How does a protein in water grip a surface that mixes greasy and polar groups? The site here is mostly helical, and its methionine, isoleucine, leucine and alanine side chains lie beside amides and a carboxylate, which give up water only at a price. The target is an HPr family phosphocarrier protein from a Lachnospiraceae bacterium, and the binder is a nanobody. No experiment stands behind what follows: structures and outcomes alike are computed predictions.

Target sequence: MLKKTVTIGMANGLDANEIAVLVQKSCKYSASVHLQIGTKKVNAKSIMGMLNICEAKGTEITLICDGSDEEKALNDIAAYIESGK

Starting nanobody: EVQLVESGGGLVQPGGSLRLSCAASGVTSSSYVMGWFRQAPGKGREFVATHDLLNGGGRTNYADSVKGRFTISRDNAGNSVYLQMNSLRAEDTAVYYCLFMDLDPSTGLVLNLYWGQGTQVTVSS

Predicted structure:
């Protein structure tokens, strides 16, 4: 299990469009992927759950990856959240 | 191509009620989510409520700030969703946007995503 605090760097934050892409990226990995803000922890592979994480640029969130490809998942998803790429 | 038409916004006093409507046309999918987001002046867009239509289900989800006051519902005969907003507060003032997401029924991934043009809700004395 790997954890990393990331700062949302996307111009629109995590709006529904960015959330849809994040879910798509998360689903490519066999590792579980979760995002946590305060007490709220959501499955990043679930579009319905992720819609509750509609946060602005500059917000810090915790990325949690656990599984066989956890390092690849963490690096790819963290980079996306921090830059939108 | 899905097109969305919102209606029902307006000016209302604190404690009042409004009902928003969103009609979707051009829907060819049997697996989709519709819902509402809102954007107050100078703020990012935030989640309000969603209603899915996945495998005949009708799951709803609400932002904590609106639970117990807002109810999302859908038209059984059509591709419309409604947001009943009760006990309105000044902080509910925003442009309310309808969202439509086509989902892949086997994976749950978003195939297409569409926004409405928005309807203004103003809660003021």
């Amino acid at each position: 299990m790997l954890k990393k605090t990331v700062t949302i760097g996307m111009a629109n934050g995590l709006d529904a469009n960015e959330i849809a892409v994040l879910v798509q990226k998360s689903c490519k990995y066999s590792a579980s992927v979760h995002l946590q803000i305060g007490t709220k922890k959501v499955n990043a592979k679930s579009i319905m759950g992720m819609l509750n994480i509609c946060e602005a640029k500059g917000t810090e969130i915790t990325l949690i990856c656990d599984g066989s490809d956890e390092e690849k998942a963490l690096n790819d998803i963290a980079a996306y959240i921090e830059s939108g790429k | 191509e899905v097109q969305l038409v919102e209606s029902g916004g307006g000016l209302v006093q604190p404690g009042g009620s409004l009902r928003l409507s969103c009609a979707a046309s051009g829907v060819t999918s049997s697996s989709y989510v519709m819902g509402w987001f809102r954007q107050a002046p100078g703020k990012g867009r935030e989640f309000v409520a969603t209603h899915d239509l996945l495998n005949g289900g009708g799951r709803t989800n609400y932002a904590d700030s609106v639970k117990g006051r807002f109810t999302i519902s859908r038209d059984n005969a059509g591709n419309s969703v409604y947001l009943q907003m009760n006990s309105l507060r000044a902080e509910d003032t925003a442009v309310y946007y309808c969202l439509f997401m086509d989902l892949d029924p086997s994976t749950g991934l978003v195939l297409n995503l569409y926004w409405g043009q928005g309807t203004q809700v103003t809660v003021s004395s």

Residues are numbered sequentially along each chain, not by an antibody scheme. Every substitution is in the binder, and each step is compared with the parent, the best design up to that point.

Problem: Does p.Gly108Trp+p.Leu109Ala make the binder bind better? In CDR3, Gly108 grazes target Ile47, while Leu109 rests against target Val23, Gln24 and Cys27.

Solution: No, it is predicted to bind worse, and the parent stays. Neither new residue keeps a steady contact, although the binder's Val110 gains a backbone hydrogen bond to target Gln24. Losing the leucine's nonpolar cover is a plausible cost, but the tryptophan may contribute too.

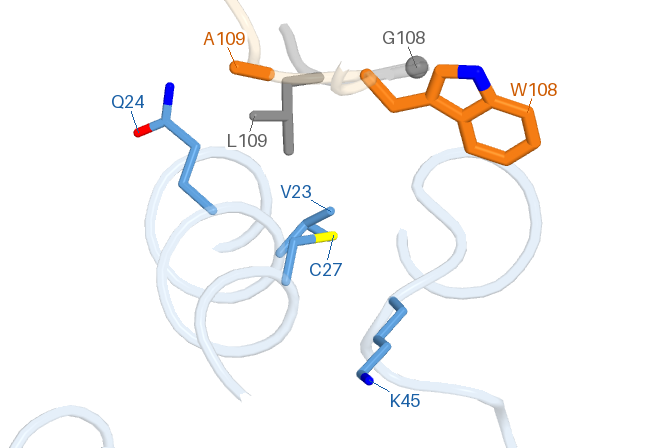
The p.Gly108Trp+p.Leu109Ala sites beside target Val23, Gln24 and Cys27, with old side chains gray, new ones orange and target residues blue. Dashes in these pictures mark polar contacts in a single prediction; the text follows the consensus of the predictions, so the two can differ.

Problem: Does p.Leu113Phe reduce the binder's affinity? Leu113, in CDR3, lies against target Ala16 and Asn17.

Solution: Yes, predicted affinity falls sharply. The model finds no reliable placement for the binder, so contacts cannot explain the loss. A rigid ring with no polar group may suit this spot beside an amide poorly.

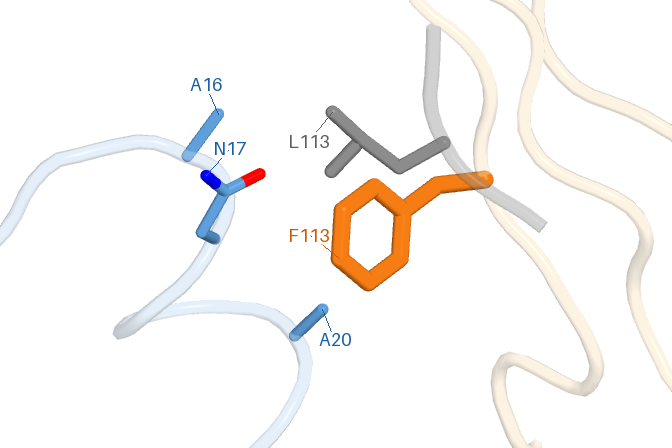
The p.Leu113Phe substitution near target Ala16, Asn17 and Ala20.

Problem: With p.Leu109Arg, does the binder hold on any differently? This replaces the leucine covering target Val23, Gln24 and Cys27.

Solution: Yes, it is predicted to lose much of its hold, and no dependable complex emerges. A charged group probably makes a poor partner for the valine and cysteine.

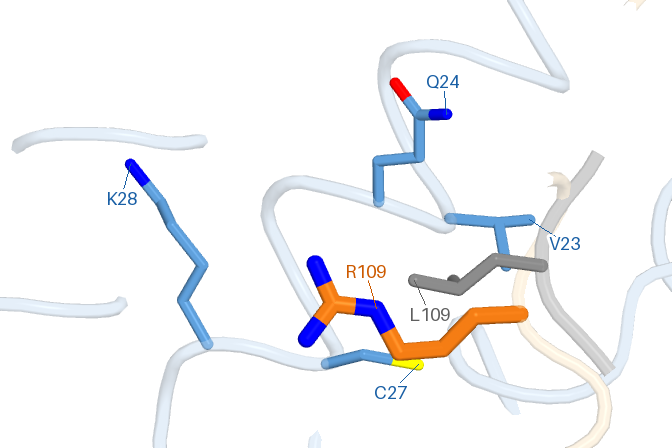
The p.Leu109Arg substitution with target Val23, Gln24, Cys27 and Lys28.

Problem: Is p.Leu109Trp+p.Val110Tyr a stronger or a weaker binder than the parent? Leu109 meets target Val23, Gln24 and Cys27, and its neighbor Val110 meets target Ala20 and Ile47.

Solution: A far weaker one, by prediction, with its position on the target uncertain. Two large rings may crowd a surface that accommodates smaller aliphatic groups, though neither can be blamed individually.

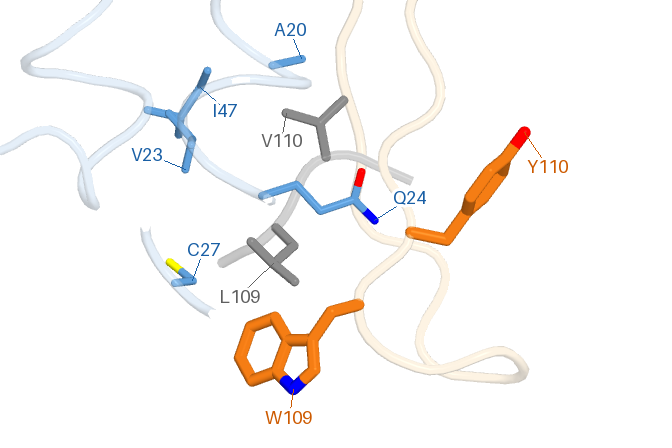
The p.Leu109Trp+p.Val110Tyr variant laid onto the parent's pose, with target Ala20, Val23, Gln24, Cys27 and Ile47.

Problem: Does p.Arg59Lys improve binding? Arg59, in CDR2, only brushes target Met48.

Solution: No, predicted binding stays about the same, and the parent is kept. The lysine has no lasting contact, and the binder's Phe37 slips off target Ala16. Exchanging positive residues at the rim apparently matters little.

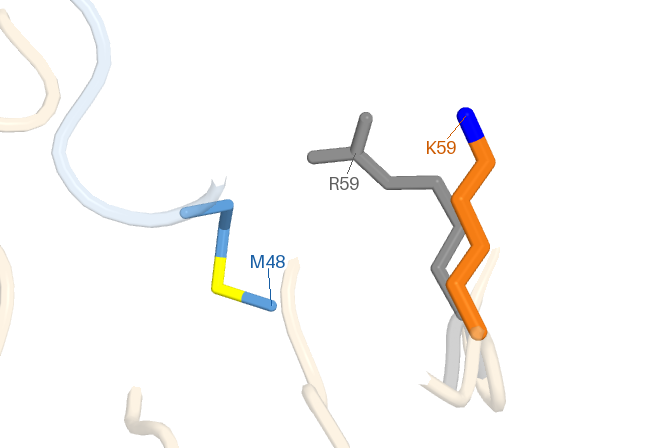
The p.Arg59Lys substitution near target Met48.

Problem: Does p.Leu99Tyr+p.Leu113Val lower affinity? Both CDR3 leucines touch target Ala16, and Leu113 also reaches target Asn17.

Solution: Yes, the computed drop is large, and the binder has no convincing docked position. Enlarging one side chain while shortening the other may spoil the fit around the alanine, but their effects cannot be separated.

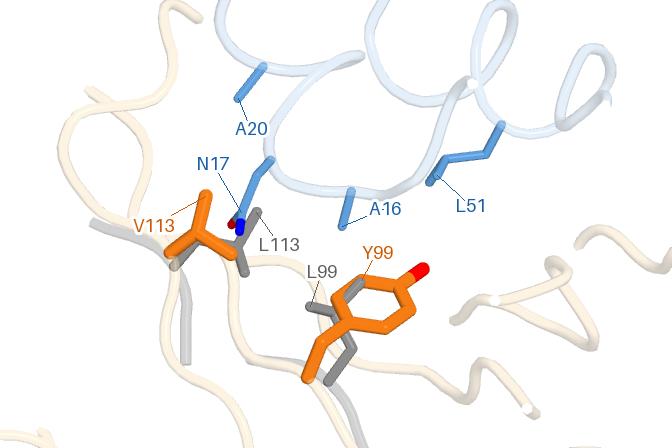
The p.Leu99Tyr+p.Leu113Val pair with target Ala16, Asn17, Ala20 and Leu51.

Problem: Does p.Leu103Arg+p.Leu109Glu change the binder's hold? Leu103, in CDR3, leans on target Ile47, and Leu109 on target Val23, Gln24 and Cys27.

Solution: Yes, the predicted hold is far weaker, with no trustworthy arrangement of the partners. Both substitutions put charge where leucine met largely nonpolar surface, and stripping water from those charges is likely to be costly.

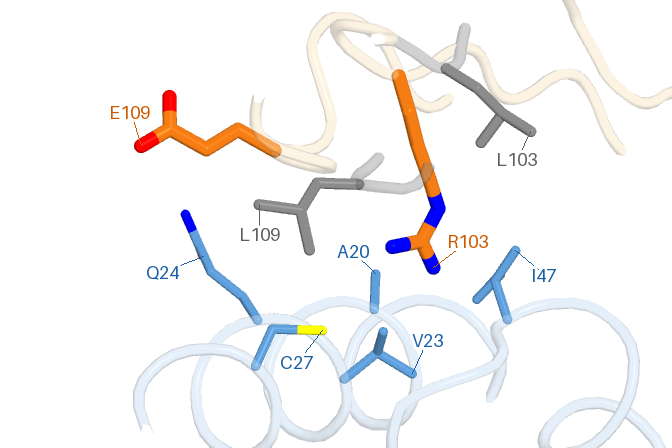
The p.Leu103Arg+p.Leu109Glu variant superposed on the parent's pose, with target Val23, Gln24, Cys27 and Ile47.

Problem: Which better describes p.Val33Ile+p.Leu113Trp, stronger than the parent or weaker? Val33, in CDR1, touches target Met48, and Leu113 touches target Ala16 and Asn17.

Solution: Stronger, as predicted, so it becomes the parent. Ile33 reaches target Ile47 as well as Met48. Trp113 spreads over target Asn17, Ala20 and Val21 and hydrogen-bonds to Asn17. Val110 gains a backbone hydrogen bond to target Gln24, while the binder's Leu99, Leu103 and Leu109 lose their packing against target Ala16, Ile47 and Val23, respectively.

Tryptophan offers a ring NH that phenylalanine lacks, which may explain why these aromatics fare differently. The gain still belongs to the pair, since Ile33 arrives with it.

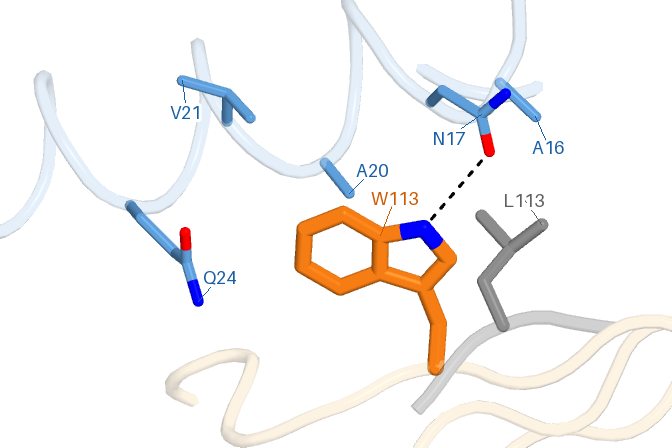
The p.Leu113Trp substitution among target Ala16, Asn17, Ala20, Val21 and Gln24.

Problem: Does p.Asp52Leu+p.Trp113Ser make binding better? Asp52, in CDR2, sits against target Met48, while Trp113 bonds to target Asn17 and covers Ala20 and Val21.

Solution: No, computed binding is about unchanged, and the parent stays. Leu52 still meets Met48, but Ser113 hardly reaches Asn17. The binder's Leu99 and Met101 pick up target Ala16, and Leu109 picks up target Gln24. Meanwhile Phe37 leaves target Ala16, Arg45 loses its salt bridge to target Asp15, and Trp115 loses its hydrogen bond to target Asn17. Gains and losses may be cancelling.

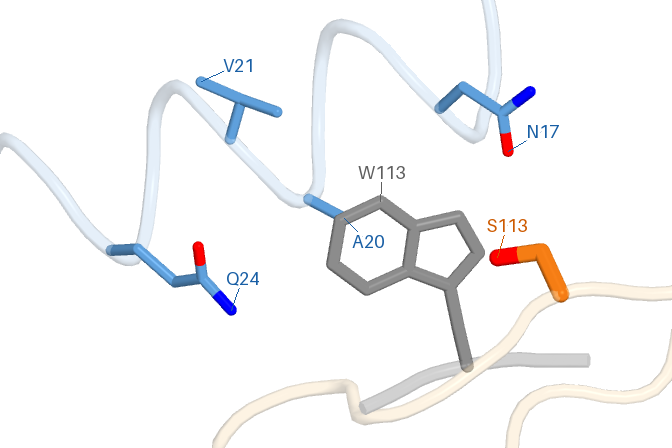
The p.Trp113Ser substitution facing target Asn17, Ala20, Val21 and Gln24.

Problem: Does p.Ser31Asn+p.Leu111Gly reduce affinity? Ser31, in CDR1, has no steady contact, and Leu111, in CDR3, just skims target Gln24.

Solution: No, it raises predicted affinity, and this variant is the new parent. Gly111 forms a backbone hydrogen bond to target Gln24, and Val110 now packs against that glutamine too. Glycine's freedom may let the loop draw closer. Asn31 makes no steady contact, though an indirect contribution remains possible.

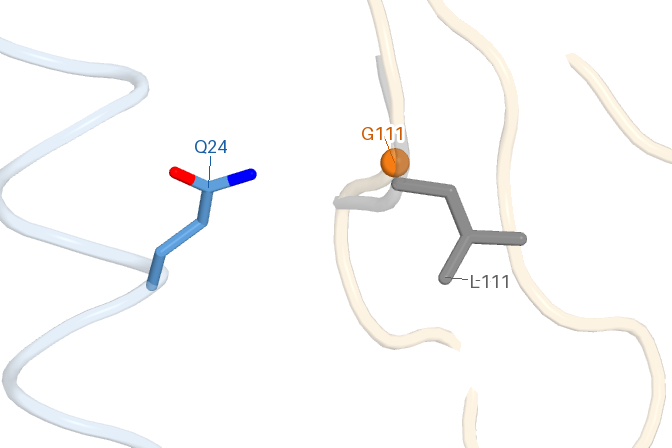
The p.Leu111Gly substitution beside target Gln24.

Problem: If we swap in p.Gly111Ser, does the binder hold on differently? The parent's Gly111 bonds to target Gln24 through its backbone.

Solution: Yes, it loses much of its predicted hold. That bond disappears, and Val110 no longer packs against target Val23 or Gln24. Even a small side chain seems to disturb the close approach that glycine allows. Leucine also lacked this bond, and this single substitution supports a real role for the glycine.

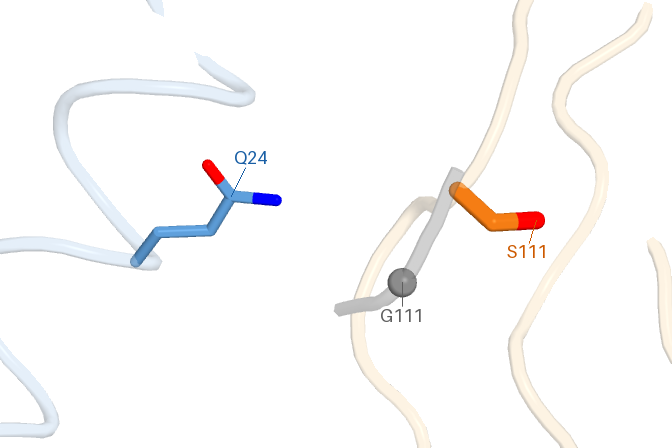
The p.Gly111Ser substitution next to target Gln24.

Problem: Is p.Arg59His+p.Val110Ile the stronger binder, or the weaker? Arg59 brushes target Met48, while Val110 fits against target Val23, Gln24 and Ile47, with a backbone hydrogen bond to Gln24.

Solution: The weaker, according to the model. His59 remains marginal. Ile110 keeps the hydrogen bond and its contacts with Val23 and Ile47, but packs against target Ala20 in place of Gln24. The extra carbon may shift the loop, although these modest changes do not clearly explain the loss.

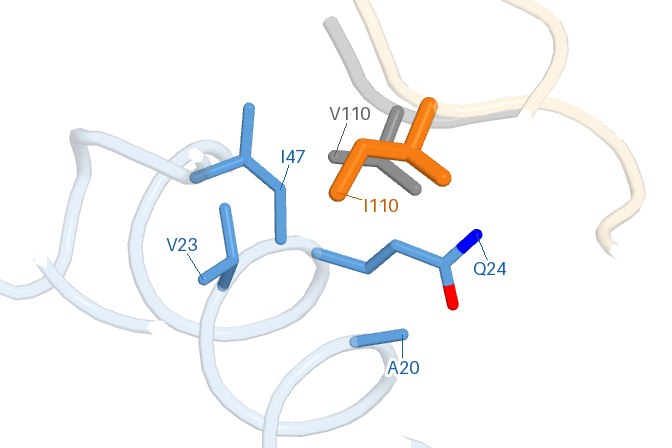
The p.Val110Ile substitution with target Ala20, Val23, Gln24 and Ile47.

Problem: Does p.Asp52Tyr+p.Gly111Ser improve binding? Asp52 adjoins target Met48, and Gly111 supplies its backbone bond to target Gln24.

Solution: No, predicted binding is far worse. Tyr52 stays against Met48, but Ser111 loses contact and Val110 again parts from target Val23 and Gln24. Serine alone does the same damage, so this step says little about tyrosine beyond its failure to rescue the design.

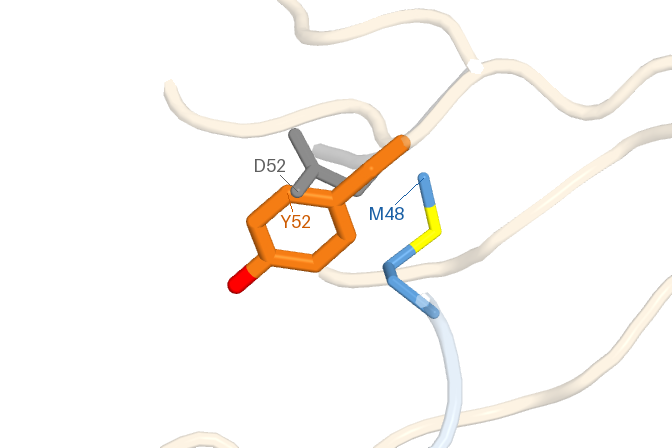
The p.Asp52Tyr substitution beside target Met48.

Problem: Does p.Arg59Thr+p.Leu103Pro weaken affinity? In this parent, Arg59 only grazes target Met48 and Leu103 only grazes target Ile47.

Solution: Yes, predicted affinity drops steeply, and the binder cannot be placed reliably. Such light contacts do not account for the loss. Proline may distort CDR3 by restricting its backbone, but the threonine cannot be ruled out.

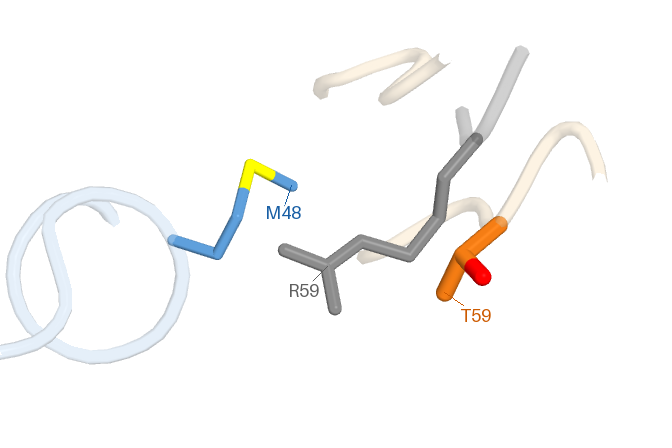
The p.Arg59Thr substitution near target Met48.

Problem: With p.Met101Arg, does the binder's hold change? Met101, in CDR3, lies against target Ile47.

Solution: Yes, the modelled hold is much weaker, with no credible docking. Both side chains are long and flexible, but arginine ends in a charge that an isoleucine cannot satisfy. This position probably needs to stay nonpolar.

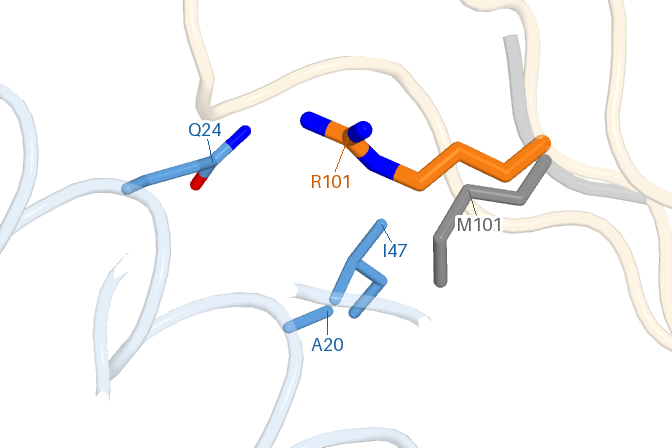
The p.Met101Arg variant overlaid on the parent's pose, with target Ala20, Gln24 and Ile47.

Problem: Which better describes p.Asp52Leu on its own, stronger or weaker than the parent? Asp52 presses against target Met48.

Solution: A stronger binder in the prediction, and it is carried forward. Leu52 touches the same methionine, so the benefit probably comes from chemistry: a hydrocarbon of similar size replaces a carboxylate beside a greasy side chain. In the earlier pairing with p.Trp113Ser, this gain may have masked the cost of losing tryptophan, though that parent was different.

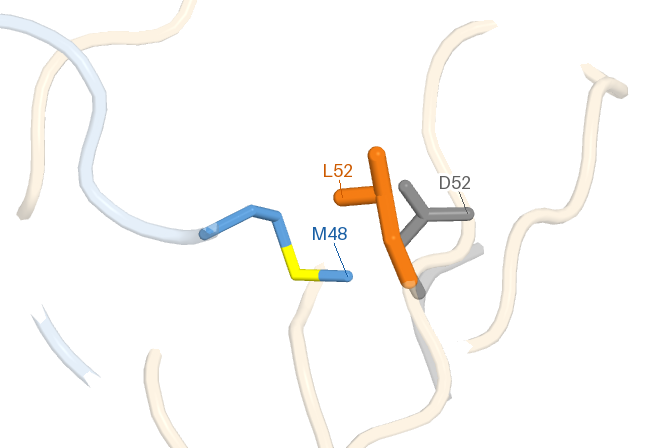
The p.Asp52Leu substitution against target Met48.

Problem: Does p.Thr50Val+p.Leu52Val make the binder bind better? Both CDR2 residues, Thr50 and Leu52, rest on target Met48.

Solution: No, it is predicted to bind far worse. Val52 keeps its contact, but Val50 leaves Met48 and only skims target Leu51. The binder's Ile33 also loses Met48, and Val110 stops packing against target Gln24. The shorter reach at 52 or the missing hydroxyl at 50 may unsettle the cluster, so nonpolar character alone seems insufficient.

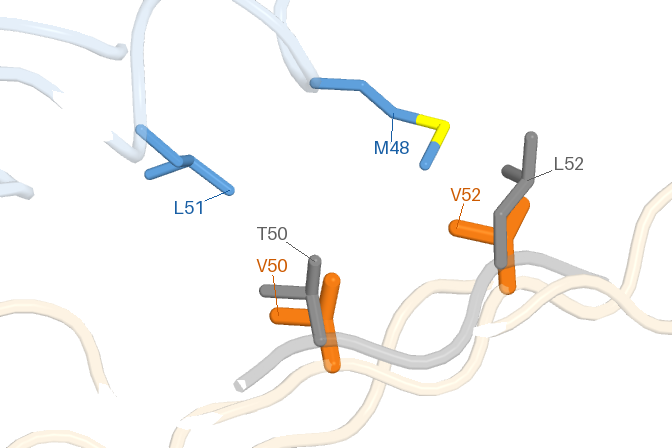
The p.Thr50Val+p.Leu52Val pair with target Met48 and Leu51.

The best design overall carries p.Ser31Asn+p.Val33Ile+p.Asp52Leu+p.Leu111Gly+p.Leu113Trp. It is predicted to bind far better than the starting nanobody, and its interface is modelled with confidence.

Final nanobody: EVQLVESGGGLVQPGGSLRLSCAASGVTSSNYIMGWFRQAPGKGREFVATHLLLNGGGRTNYADSVKGRFTISRDNAGNSVYLQMNSLRAEDTAVYYCLFMDLDPSTGLVGNWYWGQGTQVTVSS

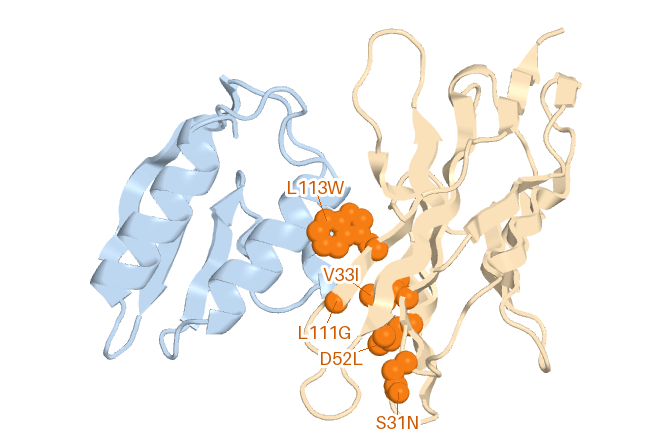
The whole final complex, with the target pale blue, the binder pale orange and side chains that differ from the start as orange spheres.

What does this target want from a binder? The predictions favor well-fitted, mostly nonpolar cover over target Ile47, Met48 and Leu51, supplied by the binder's Ile33, Thr50, Leu52, Leu99 and Met101. Framework Phe37 and Phe47 add to the cover on Leu51, and Arg45 forms a salt bridge with target Asp15, although these framework residues are never varied.

Along the other helix, the predictions favor packing combined with hydrogen bonds. The binder's Trp113 covers target Ala20 and Val21 and joins Trp115 in bonding to target Asn17. Leu109 rests on target Cys27, while compact Val110 and flexible Gly111 bring the backbone to target Gln24.

They argue against charge at binder positions 52, 101 and 109, phenylalanine at 113 and a side chain at 111. Paired substitutions also suggest caution with large rings at 109 and 110, proline at 103 and valines at 50 and 52.